Engineer: The target is a lipid/polyisoprenoid-binding YceI-like domain-containing protein from Bacteroidota.

Target sequence: MKKLLFSLLALAPISLFAQSNNWKLDNSHASVKFTVSHLAISEVEGKFKTFEGDFVATKPDFTDAQINFSVDVNSVDTDSEGRDKHLKGDDFFATDKYPKMTFKSTSFKKVNGKEYALEGNLTIRDVTKKVKFKVTGGSSIKDPWGNNRAGFKATTTIDRTQFNVSGGRPAVGADVEIVLNLEFVQAKA

Starting nanobody, numbered sequentially along the chain: EVQLVESGGRLVRTGGSLRLSCAASGFVFDVYNMGWFRQAPGKEREVVAAIGATGSKTWHADFVKGRFTISRDNAKNTVYLQMNSLKPEDTAVYYCAAKDGWSRVFDFDYWGQGTQVTVSS

Co-folded model of the target and the binder:
Amino acid sequence: MKKLLFSLLALAPISLFAQSNNWKLDNSHASVKFTVSHLAISEVEGKFKTFEGDFVATKPDFTDAQINFSVDVNSVDTDSEGRDKHLKGDDFFATDKYPKMTFKSTSFKKVNGKEYALEGNLTIRDVTKKVKFKVTGGSSIKDPWGNNRAGFKATTTIDRTQFNVSGGRPAVGADVEIVLNLEFVQAKA
Amino acid sequence: EVQLVESGGRLVRTGGSLRLSCAASGFVFDVYNMGWFRQAPGKEREVVAAIGATGSKTWHADFVKGRFTISRDNAKNTVYLQMNSLKPEDTAVYYCAAKDGWSRVFDFDYWGQGTQVTVSS
């Protein structure tokens, strides 16, 4: 009598690795900069020192990202104390009334092999407008501390007078070029 | 894929008017500076007009000043060239071009295929 040995194939449980959907800004590798013309012959550059940001995304290409960004307008730095004080006044940011600028995304789409379109609602002072950013980057790496890290560059140009940031016209131009260089770290599950 | 598609070029008599359109897709139109260029047979391509990303700044070449007007509609991803008081010298292929507003490089990044404008005597 031949004994039939039945080999039980042990099915290893399929473990779905829990990916955190939360990505947090690394403020030490982030900048929020702007540029505006002066007298049509030169440019004034500035930055905001204090800001925060995060996004939630489930896709590896980030195309479902929900992005929130906030800038403390009192942190403006143009390398001129007098100019910075003036920028906080009623003709510009009116920081006593409106201490923060905010952005909430509504869409993040890849538009070609190089760039994404980031669309959202930008609030400056009491005015909210839909704006679009060009975003490049989005490749993630494993950093030396074992975290997933992604870098982005976001650029746009806005007309500041549409946000009632109207001071210094016509000597100071209406168009403001905005550049964000950002690194985000994926939170661990 | 990036596309700039010009339209509106046709045959018109001296003193006539045309409006050229350029429909843009495949890039973040709102952050690009836009321009119109032209090239007549046997001549170098030359800039006709340019417009900043927000539409608040425009520039027109002296040879079209007062006759041509560049404009844009960011909601429609479209740039326009209104061409009035046309002359035989305006006969050319007209090209739409886009330049990243952040870039300090003066070469335009994207170009259309062109639309022919012919102005008869």

All structures and binding effects discussed here are computed predictions, not measurements.

The first mutation is p.Thr54Val in CDR2. The binder's threonine rests against target Thr157, Ile158 and Asp175, and hydrogen-bonds to that aspartate. Could valine boost predicted affinity?

Analyst: No, binding likely stays about level. The similarly shaped valine still touches Thr157 and Ile158 but loses Asp175, so the hydroxyl seems to add little net benefit. The starting design remains the parent, the best so far.

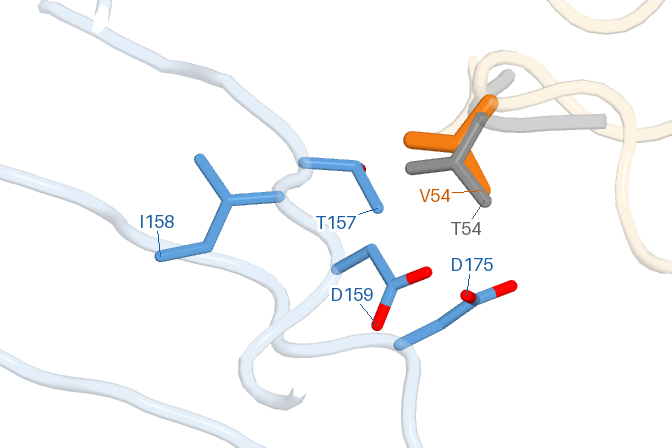
The p.Thr54Val site, with the old side chain gray, the new one orange, and target Thr157, Ile158, Asp159 and Asp175 blue. The close-ups each come from a single predicted structure, whose polar contacts are dashed; only those that persist from model to model count as bonds in the text.

Engineer: Binder Tyr32, in CDR1, hydrogen-bonds to target Glu115 and Lys134 and lies against the lysine. Is the binder worse than the parent after p.Tyr32His?

Analyst: Yes, it is predicted to bind worse, and no reliable bound arrangement emerges. Histidine may be too short to bridge those charged residues as tyrosine does.

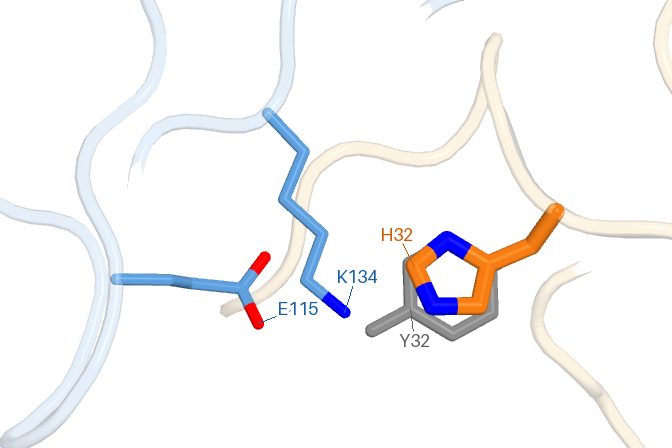
Mutation p.Tyr32His beside target Glu115 and Lys134.

Engineer: Binder Phe27, also in CDR1, only grazes target Val111, Asn112 and Glu115. How would you characterise the outcome of p.Phe27Gln?

Analyst: Greatly impaired predicted binding. The variant cannot be placed on the target with confidence. Such light contacts don't explain the loss, though the ring may support the loop's shape.

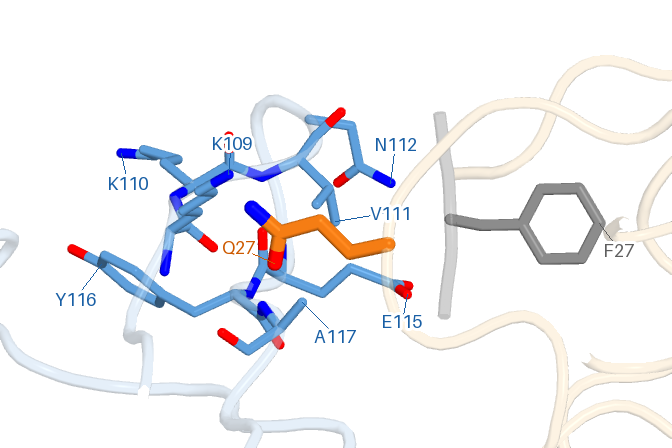
The p.Phe27Gln variant laid onto the parent's pose, near target Val111, Asn112 and Glu115.

Engineer: In CDR2, Ala53 brushes target Thr157, and binder Ser56 hydrogen-bonds to target Asp175. Which way does binding move with p.Ala53Pro plus p.Ser56Asn?

Analyst: Sharply upward in the predictions, making this the new parent. Pro53 settles against Thr157, while Asn56 packs against Asp175 and hydrogen-bonds to both it and target Asp159. Proline may stiffen the loop while the amide links the aspartates, but their contributions can't be separated here.

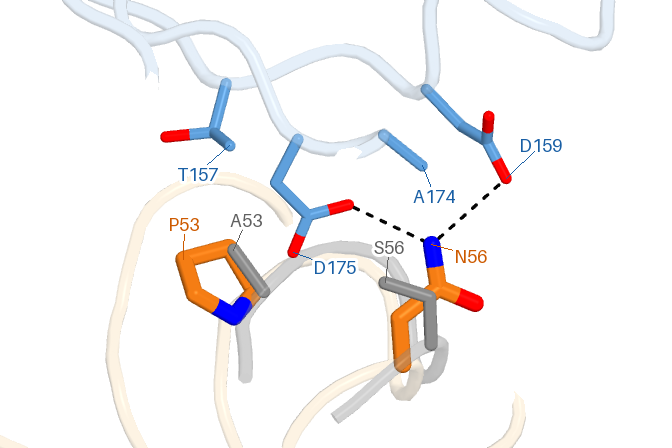
Mutations p.Ala53Pro and p.Ser56Asn with target Thr157, Asp159, Ala174 and Asp175.

Engineer: In this parent, Trp102 of CDR3 leans on target Glu177. Is p.Trp102Leu favourable or unfavourable?

Analyst: Favourable for predicted binding, and it is carried forward. Leu102 touches target Thr155 and Glu177, and binder Arg104 gains salt bridges to target Glu43 and Glu177. The smaller side chain may let the arginine reach that acidic patch.

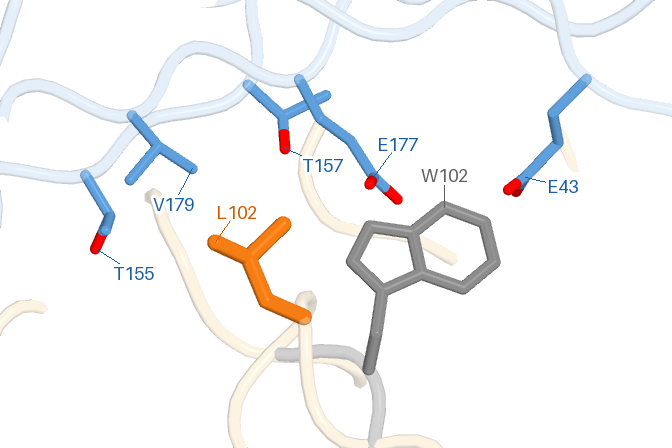
Mutation p.Trp102Leu among target Glu43, Thr155, Glu177 and Val179.

Engineer: Binder Lys57 in CDR2 skims target Ser37 and Asp175, while Phe108 in CDR3 makes no lasting contact. Could p.Lys57Arg with p.Phe108Tyr strengthen binding?

Analyst: Yes, the pair likely boosts binding, and both join the parent. Arg57 scarcely reaches Asp175 and Tyr108 has no stable contact, so the interface doesn't explain the gain.

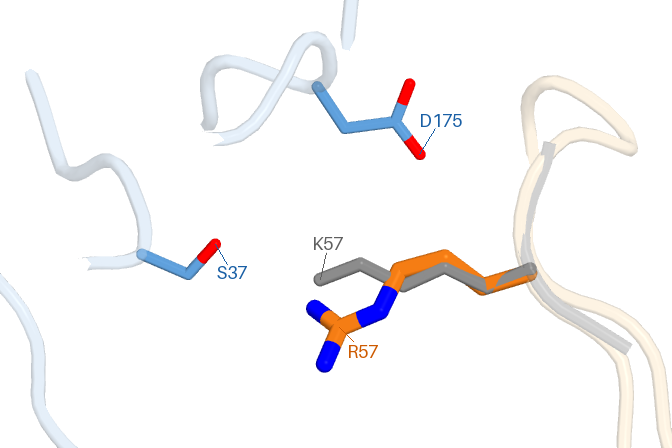
Mutation p.Lys57Arg near target Ser37 and Asp175.

Engineer: Binder Pro53 sits against target Thr157, and binder Thr54 touches target Thr157 and Ile158 and hydrogen-bonds to Asp175. Do p.Pro53Thr and p.Thr54Trp together make a worse binder?

Analyst: Yes, it is predicted to bind far worse. Thr53 hardly meets Thr157. Trp54 hydrogen-bonds to the Thr157 backbone and lies against target Ile158, Asp159 and Gln162, but both it and binder Asn56 lose Asp175. The bulky ring, the missing proline or both may shift CDR2.

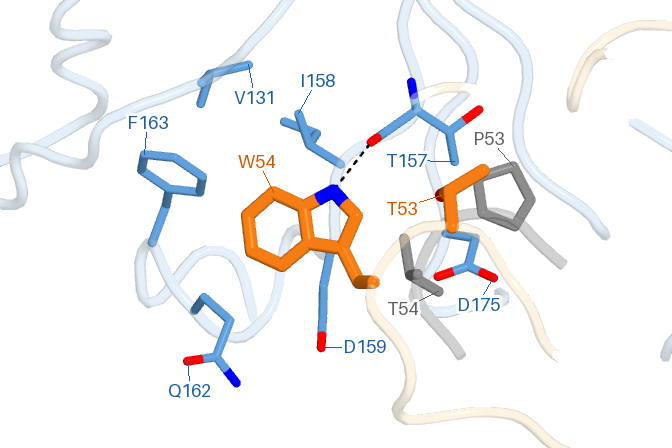
Mutations p.Pro53Thr and p.Thr54Trp with target Thr157, Ile158, Asp159, Gln162 and Asp175.

Engineer: Binder Asn56 links target Asp159 and Asp175, and binder Leu102 rests on target Thr155 and Glu177. Characterise the outcome of p.Asn56Gly with p.Leu102Arg.

Analyst: Severely impaired binding, as modelled. Gly56 makes no steady contact. Arg102 touches target Thr155 and Val179 and forms a salt bridge with Glu177, but binder Arg104 loses its bridges to Glu43 and Glu177. The arginines may compete, although losing the amide could matter as much.

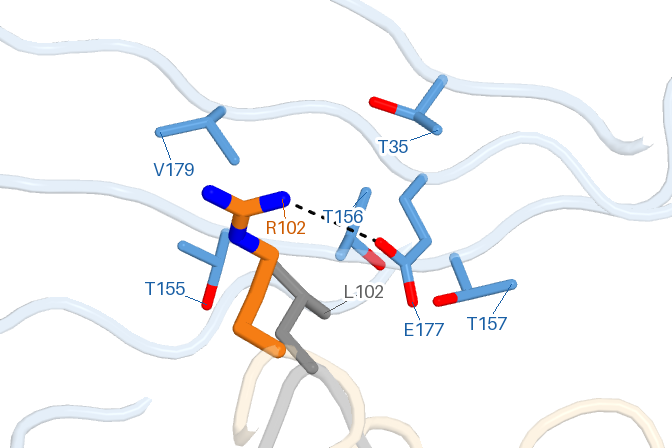
Mutation p.Leu102Arg facing target Thr155, Glu177 and Val179.

Engineer: The parent's Tyr32 packs against and hydrogen-bonds to target Glu115 and Lys134, while Tyr110 in CDR3 just reaches target Asn112 and Glu115. In which direction do p.Tyr32Pro and p.Tyr110Ala together take binding?

Analyst: Steeply downward in the predictions, with no dependable placement on the target. Proline cannot supply tyrosine's hydrogen bonds and may bend CDR1. The alanine may also contribute.

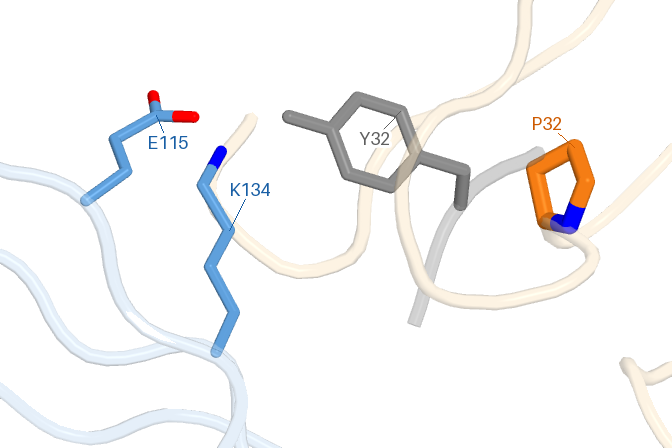
Mutation p.Tyr32Pro beside target Glu115 and Lys134.

Engineer: Gly26 in CDR1 makes a backbone hydrogen bond to target Asn112. Is p.Gly26Leu favourable when paired with p.Tyr32Ser, at the tyrosine that meets Glu115 and Lys134?

Analyst: It looks strongly unfavourable for predicted binding, and the bound geometry is uncertain. Serine keeps a hydroxyl but lacks tyrosine's reach, and leucine may disturb a backbone shape that glycine allows. Either could be responsible.

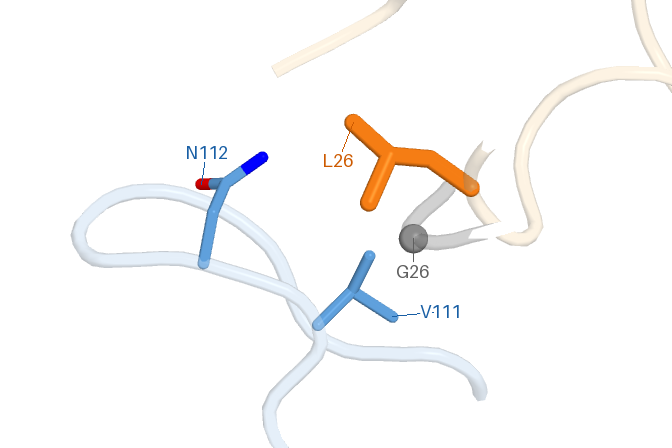
Mutation p.Gly26Leu next to target Val111 and Asn112.

Engineer: Binder Phe27 still only grazes target Val111, Asn112 and Glu115. Could p.Phe27Trp boost binding?

Analyst: No, it is expected to reduce binding greatly. Trp27 gains packing against target Lys109, Val111 and Ala117, but binder Gly26 loses its backbone bond to Asn112, and binder Val28 loses its backbone bond and packing with Glu115. Together with the glutamine result, this suggests phenylalanine holds its neighbours in position.

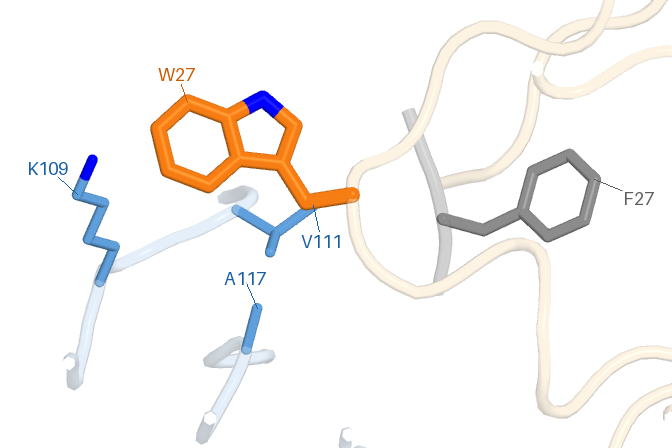
Mutation p.Phe27Trp, with the parent laid onto the new pose, near target Lys109, Val111 and Ala117.

Engineer: Binder Leu102 contacts target Thr155 and Glu177, and binder Tyr110 brushes target Asn112 and Glu115. Is a variant with p.Leu102Asn and p.Tyr110Phe worse than the parent?

Analyst: Yes, its computed binding is worse. Asn102 keeps Thr155 and trades packing on Glu177 for a hydrogen bond. Phe110 has no persistent contact, and binder Val28 stops packing against Glu115. Lost packing at either site may outweigh the new bond.

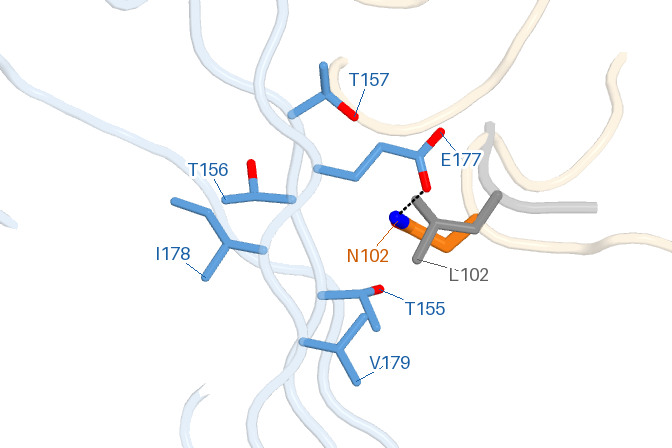
Mutation p.Leu102Asn among target Thr155, Thr157, Glu177 and Val179.

Engineer: Binder Tyr32 engages target Glu115 and Lys134, and binder Pro53 meets target Thr157. What is the outcome of p.Tyr32Ile with p.Pro53Leu?

Analyst: Heavily impaired predicted binding, without a trustworthy model of the complex. Isoleucine's side chain cannot hydrogen-bond, and leucine may loosen or crowd CDR2, so both loops could suffer.

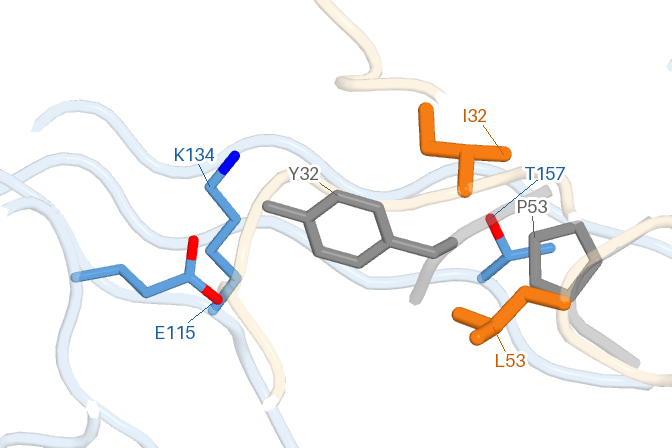
The p.Tyr32Ile and p.Pro53Leu variant laid onto the parent's pose, with target Glu115, Lys134 and Thr157.

Engineer: Binder Asn56 hydrogen-bonds to target Asp159 and Asp175 and packs against the latter. Which way does p.Asn56Thr move binding?

Analyst: Downward: predicted binding deteriorates. Thr56 keeps only the hydrogen bond to Asp175, suggesting that the longer amide is better at spanning the aspartates.

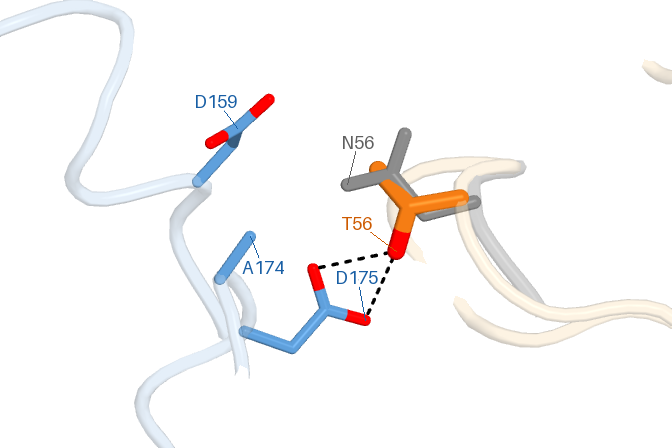
Mutation p.Asn56Thr beside target Asp159, Ala174 and Asp175.

Engineer: Asp100 in CDR3 forms a salt bridge with target Lys134, which binder Tyr32 also holds along with target Glu115. Is p.Tyr32Val with p.Asp100Glu favourable or unfavourable?

Analyst: Very unfavourable in the predictions. Val32 has no stable contact, and Glu100 keeps the bridge but brings its negative charge close to Glu115. Binder Val28 loses its packing on Glu115, and binder Arg104 loses its salt bridges. The missing ring and charge repulsion may both contribute.

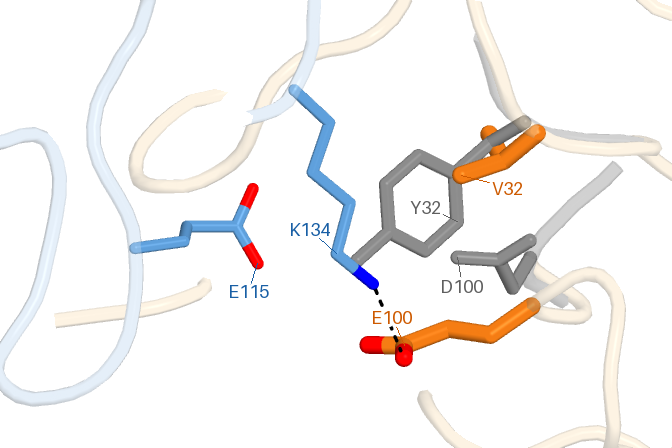
Mutations p.Tyr32Val and p.Asp100Glu with target Glu115 and Lys134.

Engineer: Which design comes out best overall?

Analyst: The one carrying p.Ala53Pro, p.Ser56Asn, p.Lys57Arg, p.Trp102Leu and p.Phe108Tyr. It is predicted to bind far better than the start, with a confidently modelled interface.

Final sequence: EVQLVESGGRLVRTGGSLRLSCAASGFVFDVYNMGWFRQAPGKEREVVAAIGPTGNRTWHADFVKGRFTISRDNAKNTVYLQMNSLKPEDTAVYYCAAKDGLSRVFDYDYWGQGTQVTVSS

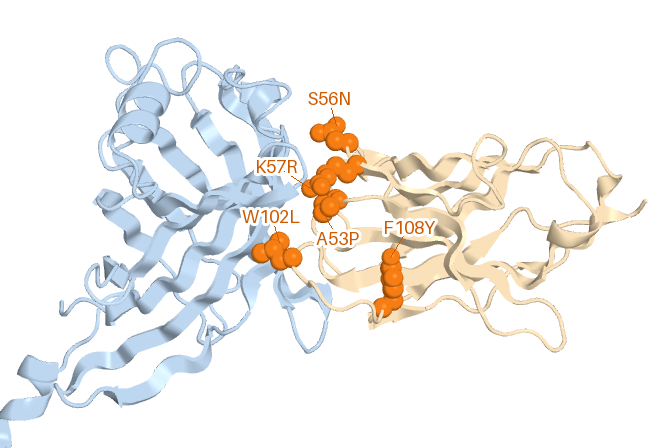
The final complex, with the target pale blue, the binder pale orange, and side chains that differ from the start as orange spheres.

Engineer: What does this target want from a binder?

Analyst: In CDR1, the predictions favour tyrosine at 32 against target Glu115 and Lys134, and phenylalanine at 27, with the neighbouring backbone bonded to target Asn112 and Glu115. Binder Asp30 and Asp100 pair with target Lys132 and Lys134 respectively, though neither is tested alone.

In CDR2, they favour proline at 53 together with asparagine at 56, whose amide spans target Asp159 and Asp175, and a compact threonine or valine at 54. In CDR3, they favour a medium-sized hydrophobic residue, leucine, at 102, with Arg104 reaching target Glu43 and Glu177.

They argue against replacing Tyr32 or Phe27 and against shortening Asn56. Paired mutations also caution, less directly, against bulk at 54, polar residues at 102 and a longer acid at 100. New contacts tend not to pay when they displace existing hydrogen bonds and salt bridges.